# Fitting a helical minibinder to a DUF892 family protein

A surface that mixes oily side chains with charged and polar ones sets a binder two tasks: to cover the nonpolar patches, and to offer hydrogen bonds to the polar groups it takes out of water. The target here, a DUF892 family protein from Nitrobacteraceae, presents such a surface, mostly on helices. The structures are computed, and every effect on binding is predicted from them rather than measured.

Target sequence, possibly a single domain: MTAMAHSVAGDEILKNTFANNVFENFEIAAYKSLLARCGAAGMPEAKAPLEASLKEEQRMAAWIDSKVEKVTMEFLSHRRQAA

Starting binder, 71 residues: SDDDEAALAAALEMVRRRLKRLEILIKYWKKIFLDNDDVNSEVAEKVYNQYIFHYKVLKPIGIKIYEKLLQ

Computed backbone of the complex, before any changes:
């Protein structure tokens, strides 16, 4: 039960890691759109903080991409132990 | 002006929707991070911290937009 529960939780993390990586372009576009809206609304003070969020989204996308193999191998290792 | 108010209202609505999404994601990934202690926990902690960072950036911007709408 515990091993099966951990296997299910590990699979969920793996699936959500992939889903998060897939939606990176949508998140980047959302921040770019918000930057434009704040500019049109006369809020130049929002530019630097929103650009920081955009940069962090891009950095996180690269980090997740570098971790996909490791997350997958850890999941497969747990399945062998549970079998 | 009315055009400025419409632009501020649209920006505020976009920020509010994103903050609500971030609150859900923060709660979800916090639970995953705290319930695990392996490499999956490392990934979950990083994702959780990313969402916290974005929330901390967006929340003050939402407050500022709301304050401008009250003027």
């Amino acid at each position: 039960m515990t091993a099966m529960a951990h296997s299910v939780a590990g699979d969920e993390i793996l699936k959500n890691t992939f889903a998060n990586n897939v939606f990176e372009n949508f998140e980047i576009a959302a921040y770019k759109s918000l930057l434009a809206r704040c500019g049109a609304a006369g809020m130049p003070e929002a530019k630097a903080p929103l650009e920081a969020s955009l940069k962090e989204e891009q950095r996180m996308a690269a980090w997740i991409d570098s971790k996909v193999e490791k997350v997958t191998m850890e999941f497969l290792s747990h399945r062998r132990q549970a079998a | 002006s009315d055009d400025d108010e419409a632009a501020l209202a649209a920006a505020l609505e976009m920020v509010r929707r994103r903050l609500k999404r971030l609150e859900i994601l923060i709660k979800y990934w916090k639970k995953i991070f705290l319930d695990n202690d392996d490499v999956n926990s490392e990934v979950a902690e990083k994702v959780y911290n990313q969402y916290i960072f974005h929330y901390k950036v967006l929340k003050p911007i939402g407050i500022k937009i709301y304050e401008k709408l009250l003027q």

The binder meets the target with two helices. On the first, Arg18 forms a salt bridge with target Glu27, while Met14 and Val15 cover target Leu34. On the second, Gln50 and His54 hydrogen-bond to target Glu57, and Leu58, Ile61 and Ile65 lie against target Tyr31, Leu50 and Met43, respectively. Each variant is compared with the parent sequence, meaning the best design up to that point.

## Asp4 to Gln and Gln50 to His

Together these changes give a better predicted binder. Asp4, early in the first helix, has no steady partner, whereas Gln4 rests on target Ala41 and hydrogen-bonds to its backbone. His50 shifts the hydrogen bond from target Glu57 to Glu56 while lying against both glutamates and Met60. Either change could be responsible, and both enter the parent sequence.

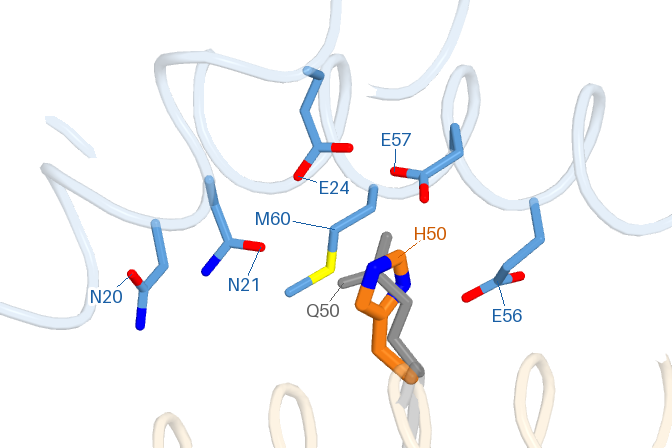
Gln50 to His beside target Glu56, Glu57 and Met60, with the old side chain gray, the new one orange and target residues blue. Throughout, dashed lines are the polar contacts of just the one model drawn; the text counts only contacts that most of the models share.

## Tyr51 to Asn and Phe53 to Leu

Replacing both second-helix rings is predicted to be tolerated. Asn51 gives up the tyrosine's faint contact with target Asn20, and Leu53 still meets target Glu56 but no longer Ala52. Neither ring appears essential here, but with no clear gain the parent sequence stays.

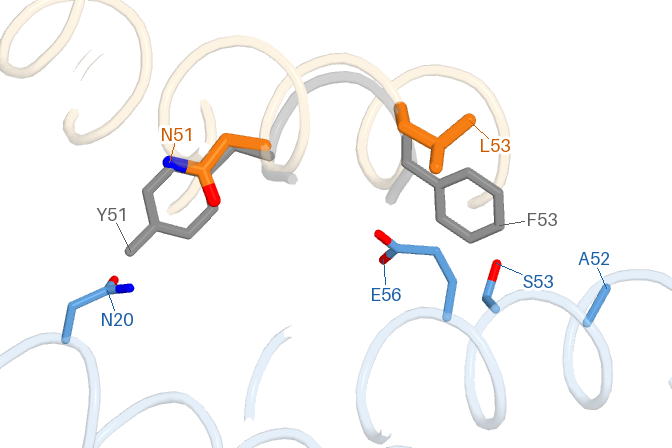
Tyr51 to Asn and Phe53 to Leu, with target Asn20, Ala52, Ser53 and Glu56.

## Tyr28 to Leu and Leu58 to Gly

This pair is predicted to be severely damaging and is dropped. In the parent sequence, Tyr28 hydrogen-bonds to target Asn16 and Leu58 leans on target Tyr31. The variant cannot be placed reliably, so its contacts are unknown. Glycine removes a nonpolar side chain and tends to loosen helices, a plausible cause that cannot be separated from the change at 28.

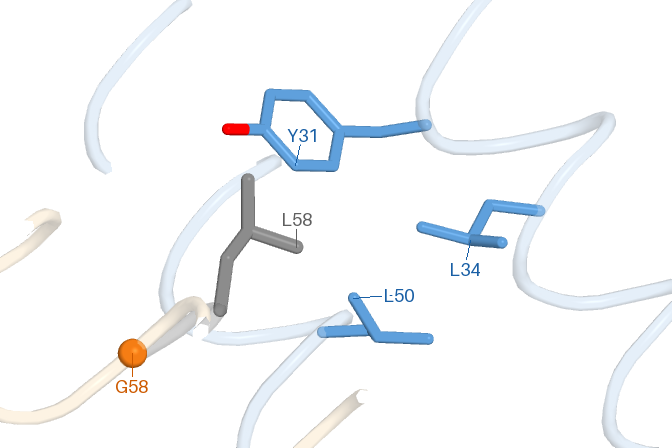
Leu58 to Gly, overlaid on the earlier design's pose, near target Tyr31, Leu34 and Leu50.

## His50 to Leu and Ile61 to Met

The variant is far inferior by the score and is not kept. His50 had hydrogen-bonded to target Glu56, and Ile61 had fitted against target Ala46 and Leu50; no trustworthy arrangement emerges for their replacements. Leucine offers the glutamates no hydrogen bond, and flexible methionine may fit less snugly than isoleucine, so either could be at fault.

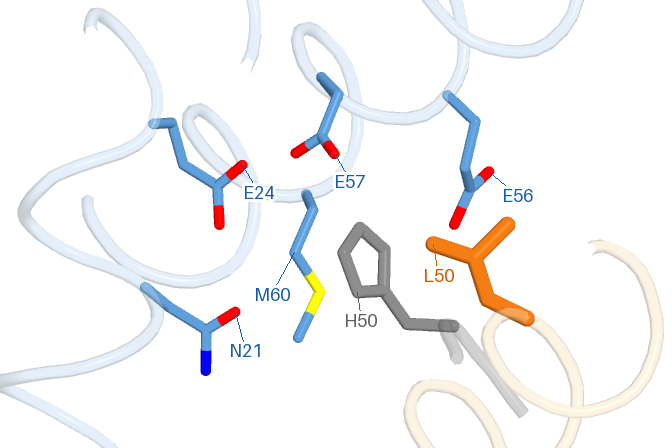
His50 to Leu, superimposed on the earlier design's pose, among target Glu24, Glu56, Glu57 and Met60.

## Ile65 to Leu

Leucine at 65 is expected to enhance affinity and is carried forward. Both isomers contact target Met43 from late in the second helix. Elsewhere, binder Leu8 leaves that methionine and binder Tyr28 loses its bond to target Asn16. These contacts do not explain the gain, though leucine's greater preference for helices might contribute.

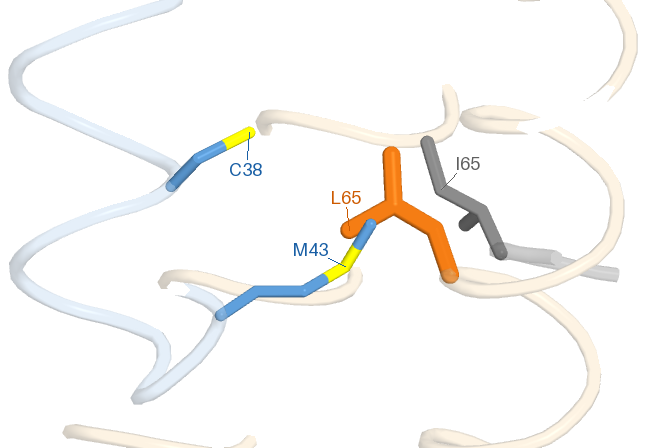
Ile65 to Leu beside target Cys38 and Met43.

## Phe53 to Lys and Lys68 to Arg

With these two changes the modelled interaction gets weaker. Lys53 exchanges the ring's contacts with target Ala52 and Glu56 for a salt bridge to Glu56. Arg68 keeps the bond to the backbone of target Gly42 but leaves Met43. Binder His50 and His54 also lose hydrogen bonds to target Glu56 and Ser53, so the new bridge may come at its neighbors' expense. The pair is set aside.

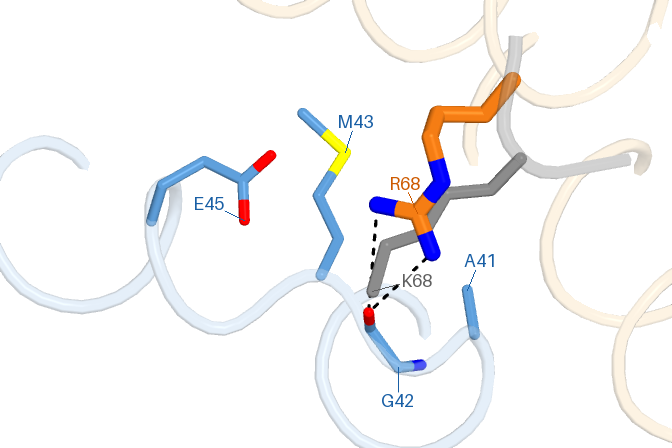
Lys68 to Arg near target Gly42, Met43 and Glu45.

## Met14 to Leu

Leucine here makes a poorer predicted binder. Met14, on the first helix, spans target Leu34 and Arg37, while Leu14 reaches only Leu34. The longer, unbranched chain probably follows this surface better, and methionine stays.

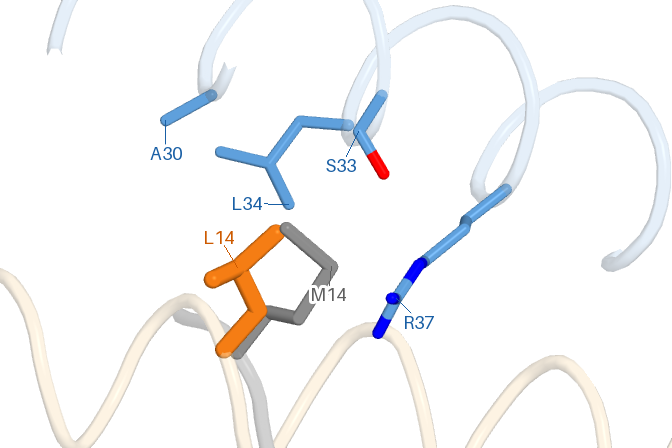
Met14 to Leu facing target Ala30, Ser33, Leu34 and Arg37.

## Gln4 to Asn and Phe53 to Met

These changes are expected to reduce affinity sharply. Asn4, one carbon shorter than glutamine, loses the backbone bond to target Ala41 and only grazes that region. Met53 retains target Glu56 but not Ala52, while binder His50 switches its bond to target Glu57 and binder His54 loses its bond to target Ser53. The cost cannot be assigned to one change, and neither is kept.

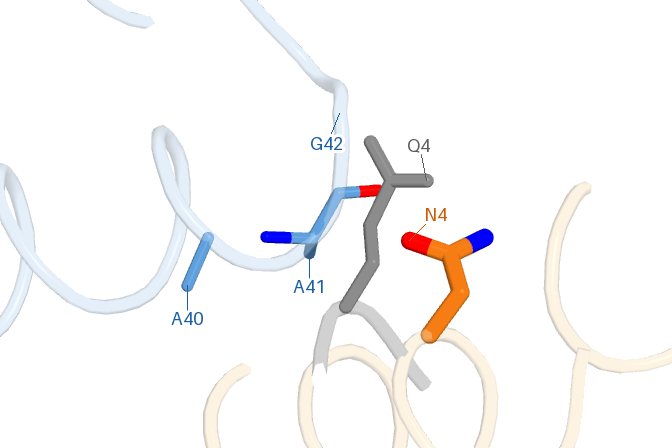
Gln4 to Asn beside target Ala40, Ala41 and Gly42.

## Leu25 to Tyr

Tyrosine at 25 leaves predicted binding about the same. Neither side chain makes steady contact with the target from this first-helix position, which probably accounts for the indifference. The parent sequence keeps leucine.

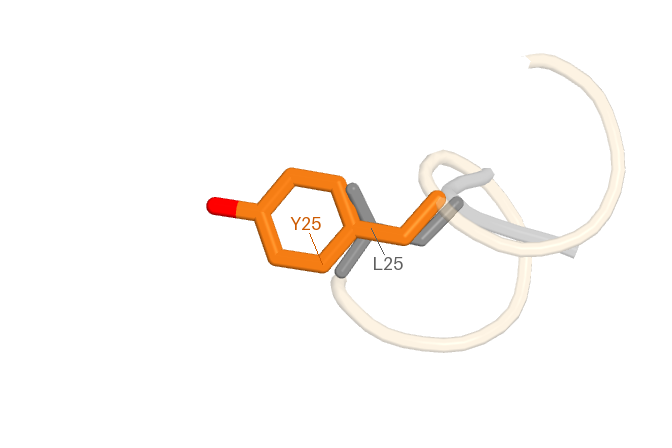
Leu25 to Tyr, with no target residue near enough to draw.

## Gln4 to Asp and Arg18 to Leu

The modelled interaction becomes much weaker, and the variant is discarded. Asp4 loses hold of target Ala41. Leu18 gives up both the salt bridge to target Glu27 and the contact with Tyr31. Arginine suits this spot chemically, pairing a charge with a long stem that can lie against a ring, but its removal may be only part of the cause.

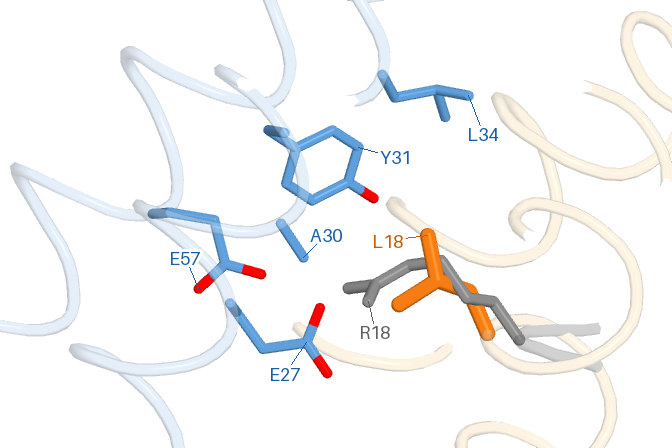
Arg18 to Leu among target Glu27, Ala30, Tyr31 and Leu34.

## Val43 to Lys

Lysine at 43 is predicted to be damaging in this parent sequence, so valine stays. Early in the second helix, Val43 nestles against target Ile13 and Trp63, whereas Lys43 finds no steady partner. Binder Trp29 also slips off target Ile13. Nonpolar contact seems to be lost without compensation at this spot.

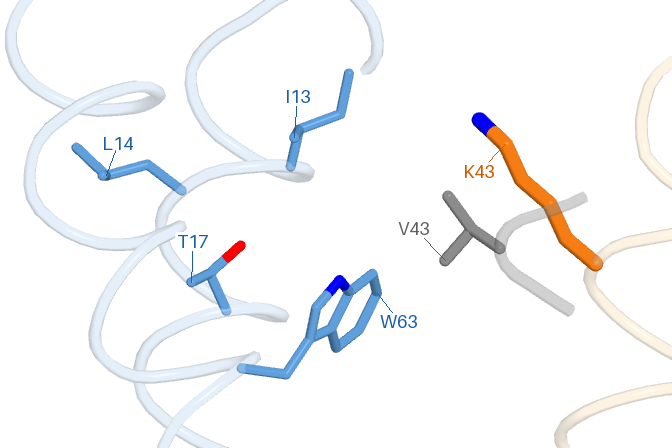
Val43 to Lys near target Ile13, Leu14, Thr17 and Trp63.

## Ala11 to Tyr, Val47 to Met and Ile61 to Asp

The triple change yields a far poorer predicted binder and is rejected. In the parent sequence, Ala11 skims target Leu34, Arg37 and Cys38, Val47 meets target Met60, and Ile61 sits among target Met43, Ala46 and Leu50. The variant has no dependable docking position. Crowding by tyrosine or a charge in the nonpolar patch could explain this, though no change is tested alone.

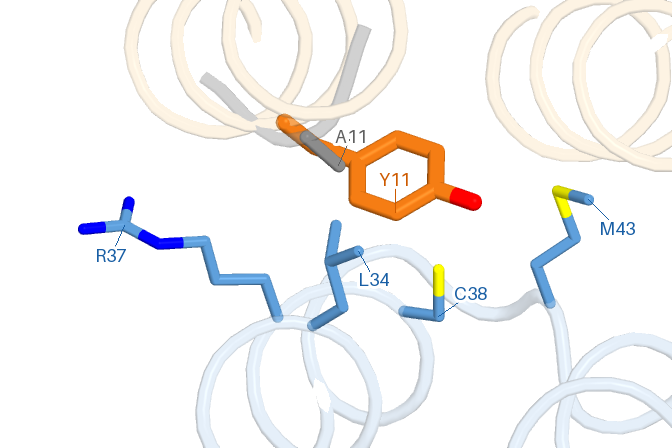
Ala11 to Tyr, placed on the earlier design's pose, by target Leu34, Arg37 and Cys38.

## Lys46 to Arg, His54 to Gln and Pro60 to Lys

By the score, this variant is about level with the parent sequence. Arg46 keeps target Met60 and Trp63 and adds a salt bridge to Glu56. Gln54 reproduces histidine's hydrogen bonds to target Tyr31, Ser53 and Glu57, suggesting that an amide can do the ring's polar work. Position 60 has no steady contact either way. The variant is not adopted.

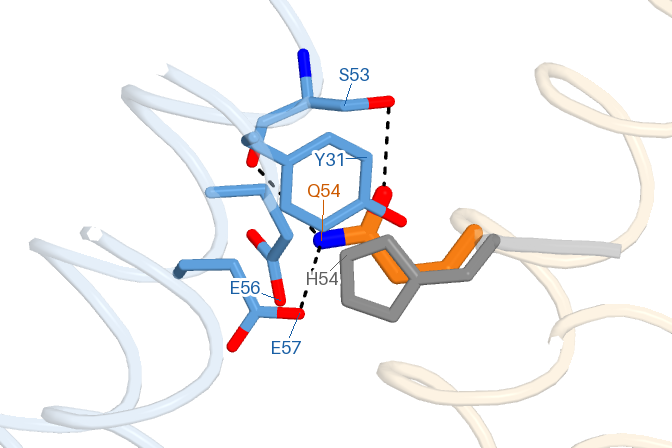
His54 to Gln with target Tyr31, Ser53, Glu56 and Glu57.

## Ala7 to Trp and Lys68 to Trp

The two tryptophans are expected to reduce affinity greatly and are not retained. Position 7 moves from target Ala40 and Ala41 to Arg37 and Ala40. Trp68 covers target Ala41, Gly42 and Met43 but lacks lysine's backbone bond to Gly42. Farther off, binder Arg18 stops resting on target Tyr31 and binder Arg21 loses its bridge to target Glu27, so the added bulk may disturb the seating of the first helix.

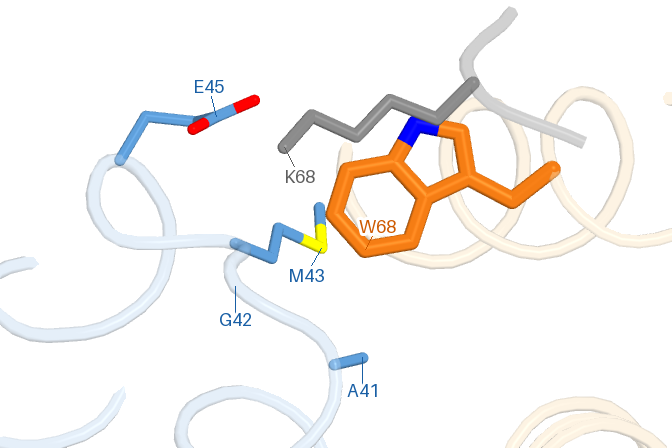
Lys68 to Trp beside target Ala41, Gly42, Met43 and Glu45.

## Trp29 to Glu, Phe53 to Lys and His54 to Gln

This combination is predicted to be advantageous, and all three changes join the parent sequence. Trp29 had lain against target Ile13 and Asn16; Glu29 instead hydrogen-bonds to target Asn16 and Asn20, whose amides suit a carboxylate. Lys53 only brushes target Glu56, and Gln54 keeps just the bond to target Glu57. Because Lys53 and Gln54 appeared earlier without a gain, Glu29 is a likely contributor, although no variant isolates it.

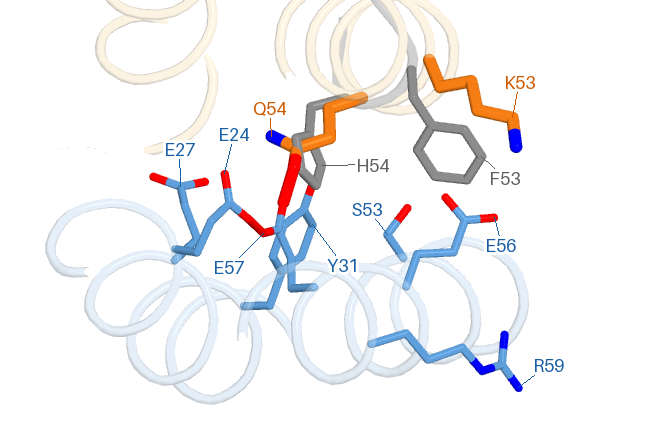
His54 to Gln and Phe53 to Lys near target Tyr31, Ser53, Glu56 and Glu57.

## Ala10 to Ser and Val43 to Lys

The modelled interaction gets stronger, and both changes are kept. Ser10 adds a side-chain hydrogen bond to the one its backbone already makes with target Arg37. Val43 had touched target Trp63 and Lys67; Lys43 lies along target Thr17 and Trp63 and hydrogen-bonds to Asn16 and Asn20.

The same lysine was unfavorable while the binder had Trp29. Glu29 now engages the same asparagines and may help hold the positive charge in place, though Ser10 could also account for the gain.

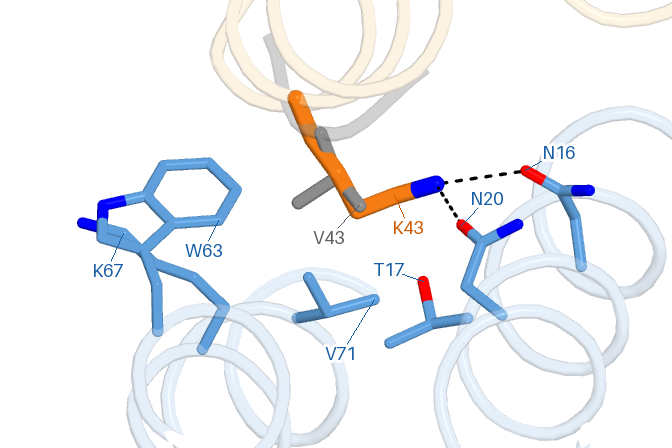
Val43 to Lys among target Asn16, Thr17, Asn20 and Trp63.

## What the target asks of a binder

That last variant is the best overall, and a far better predicted binder than the start.

Final sequence: SDDQEAALASALEMVRRRLKRLEILIKYEKKIFLDNDDVNSEKAEKVYNHYIKQYKVLKPIGIKLYEKLLQ

It carries Gln4, Ser10, Glu29, Lys43, His50, Lys53, Gln54 and Leu65, and its interface is modelled with confidence.

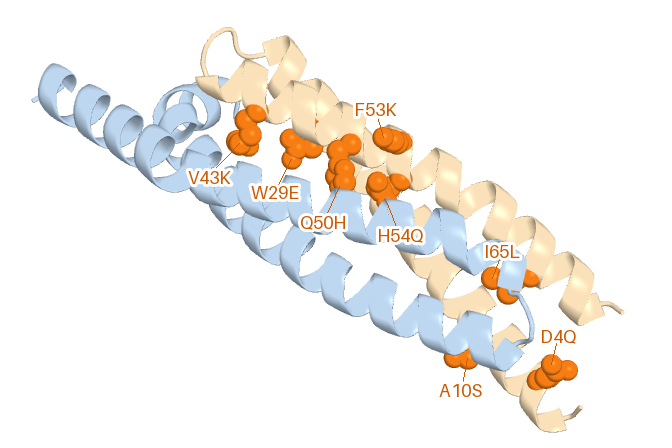
The final complex, with the target pale blue, the binder pale orange and side chains that differ from the start as orange spheres.

The predictions favor nonpolar side chains over the target's oily patches: binder Met14 across target Leu34, Leu58 on target Tyr31, Ile61 at target Leu50 and Leu65 on target Met43. Among these, only positions 14 and 65 were tested singly.

Over the target's acidic center, they favor positive charges and hydrogen-bond donors on the binder: Arg18 for Glu27, and His50 for Glu24 and Glu57, with glutamine or histidine at 54 for target Tyr31 and Ser53. Binder Glu29 and Lys43 together suit target Asn16 and Asn20, while binder Ser10 and Lys68 bond to target Arg37 and the Gly42 backbone.

The predictions disfavor leucine at binder position 14, and lysine at 43 while Trp29 remains. On the less direct evidence of combined changes, they also argue against shortening Gln4, placing leucine at 18 or 50, glycine at 58 or aspartate at 61, and crowding positions 7 and 68 with tryptophan.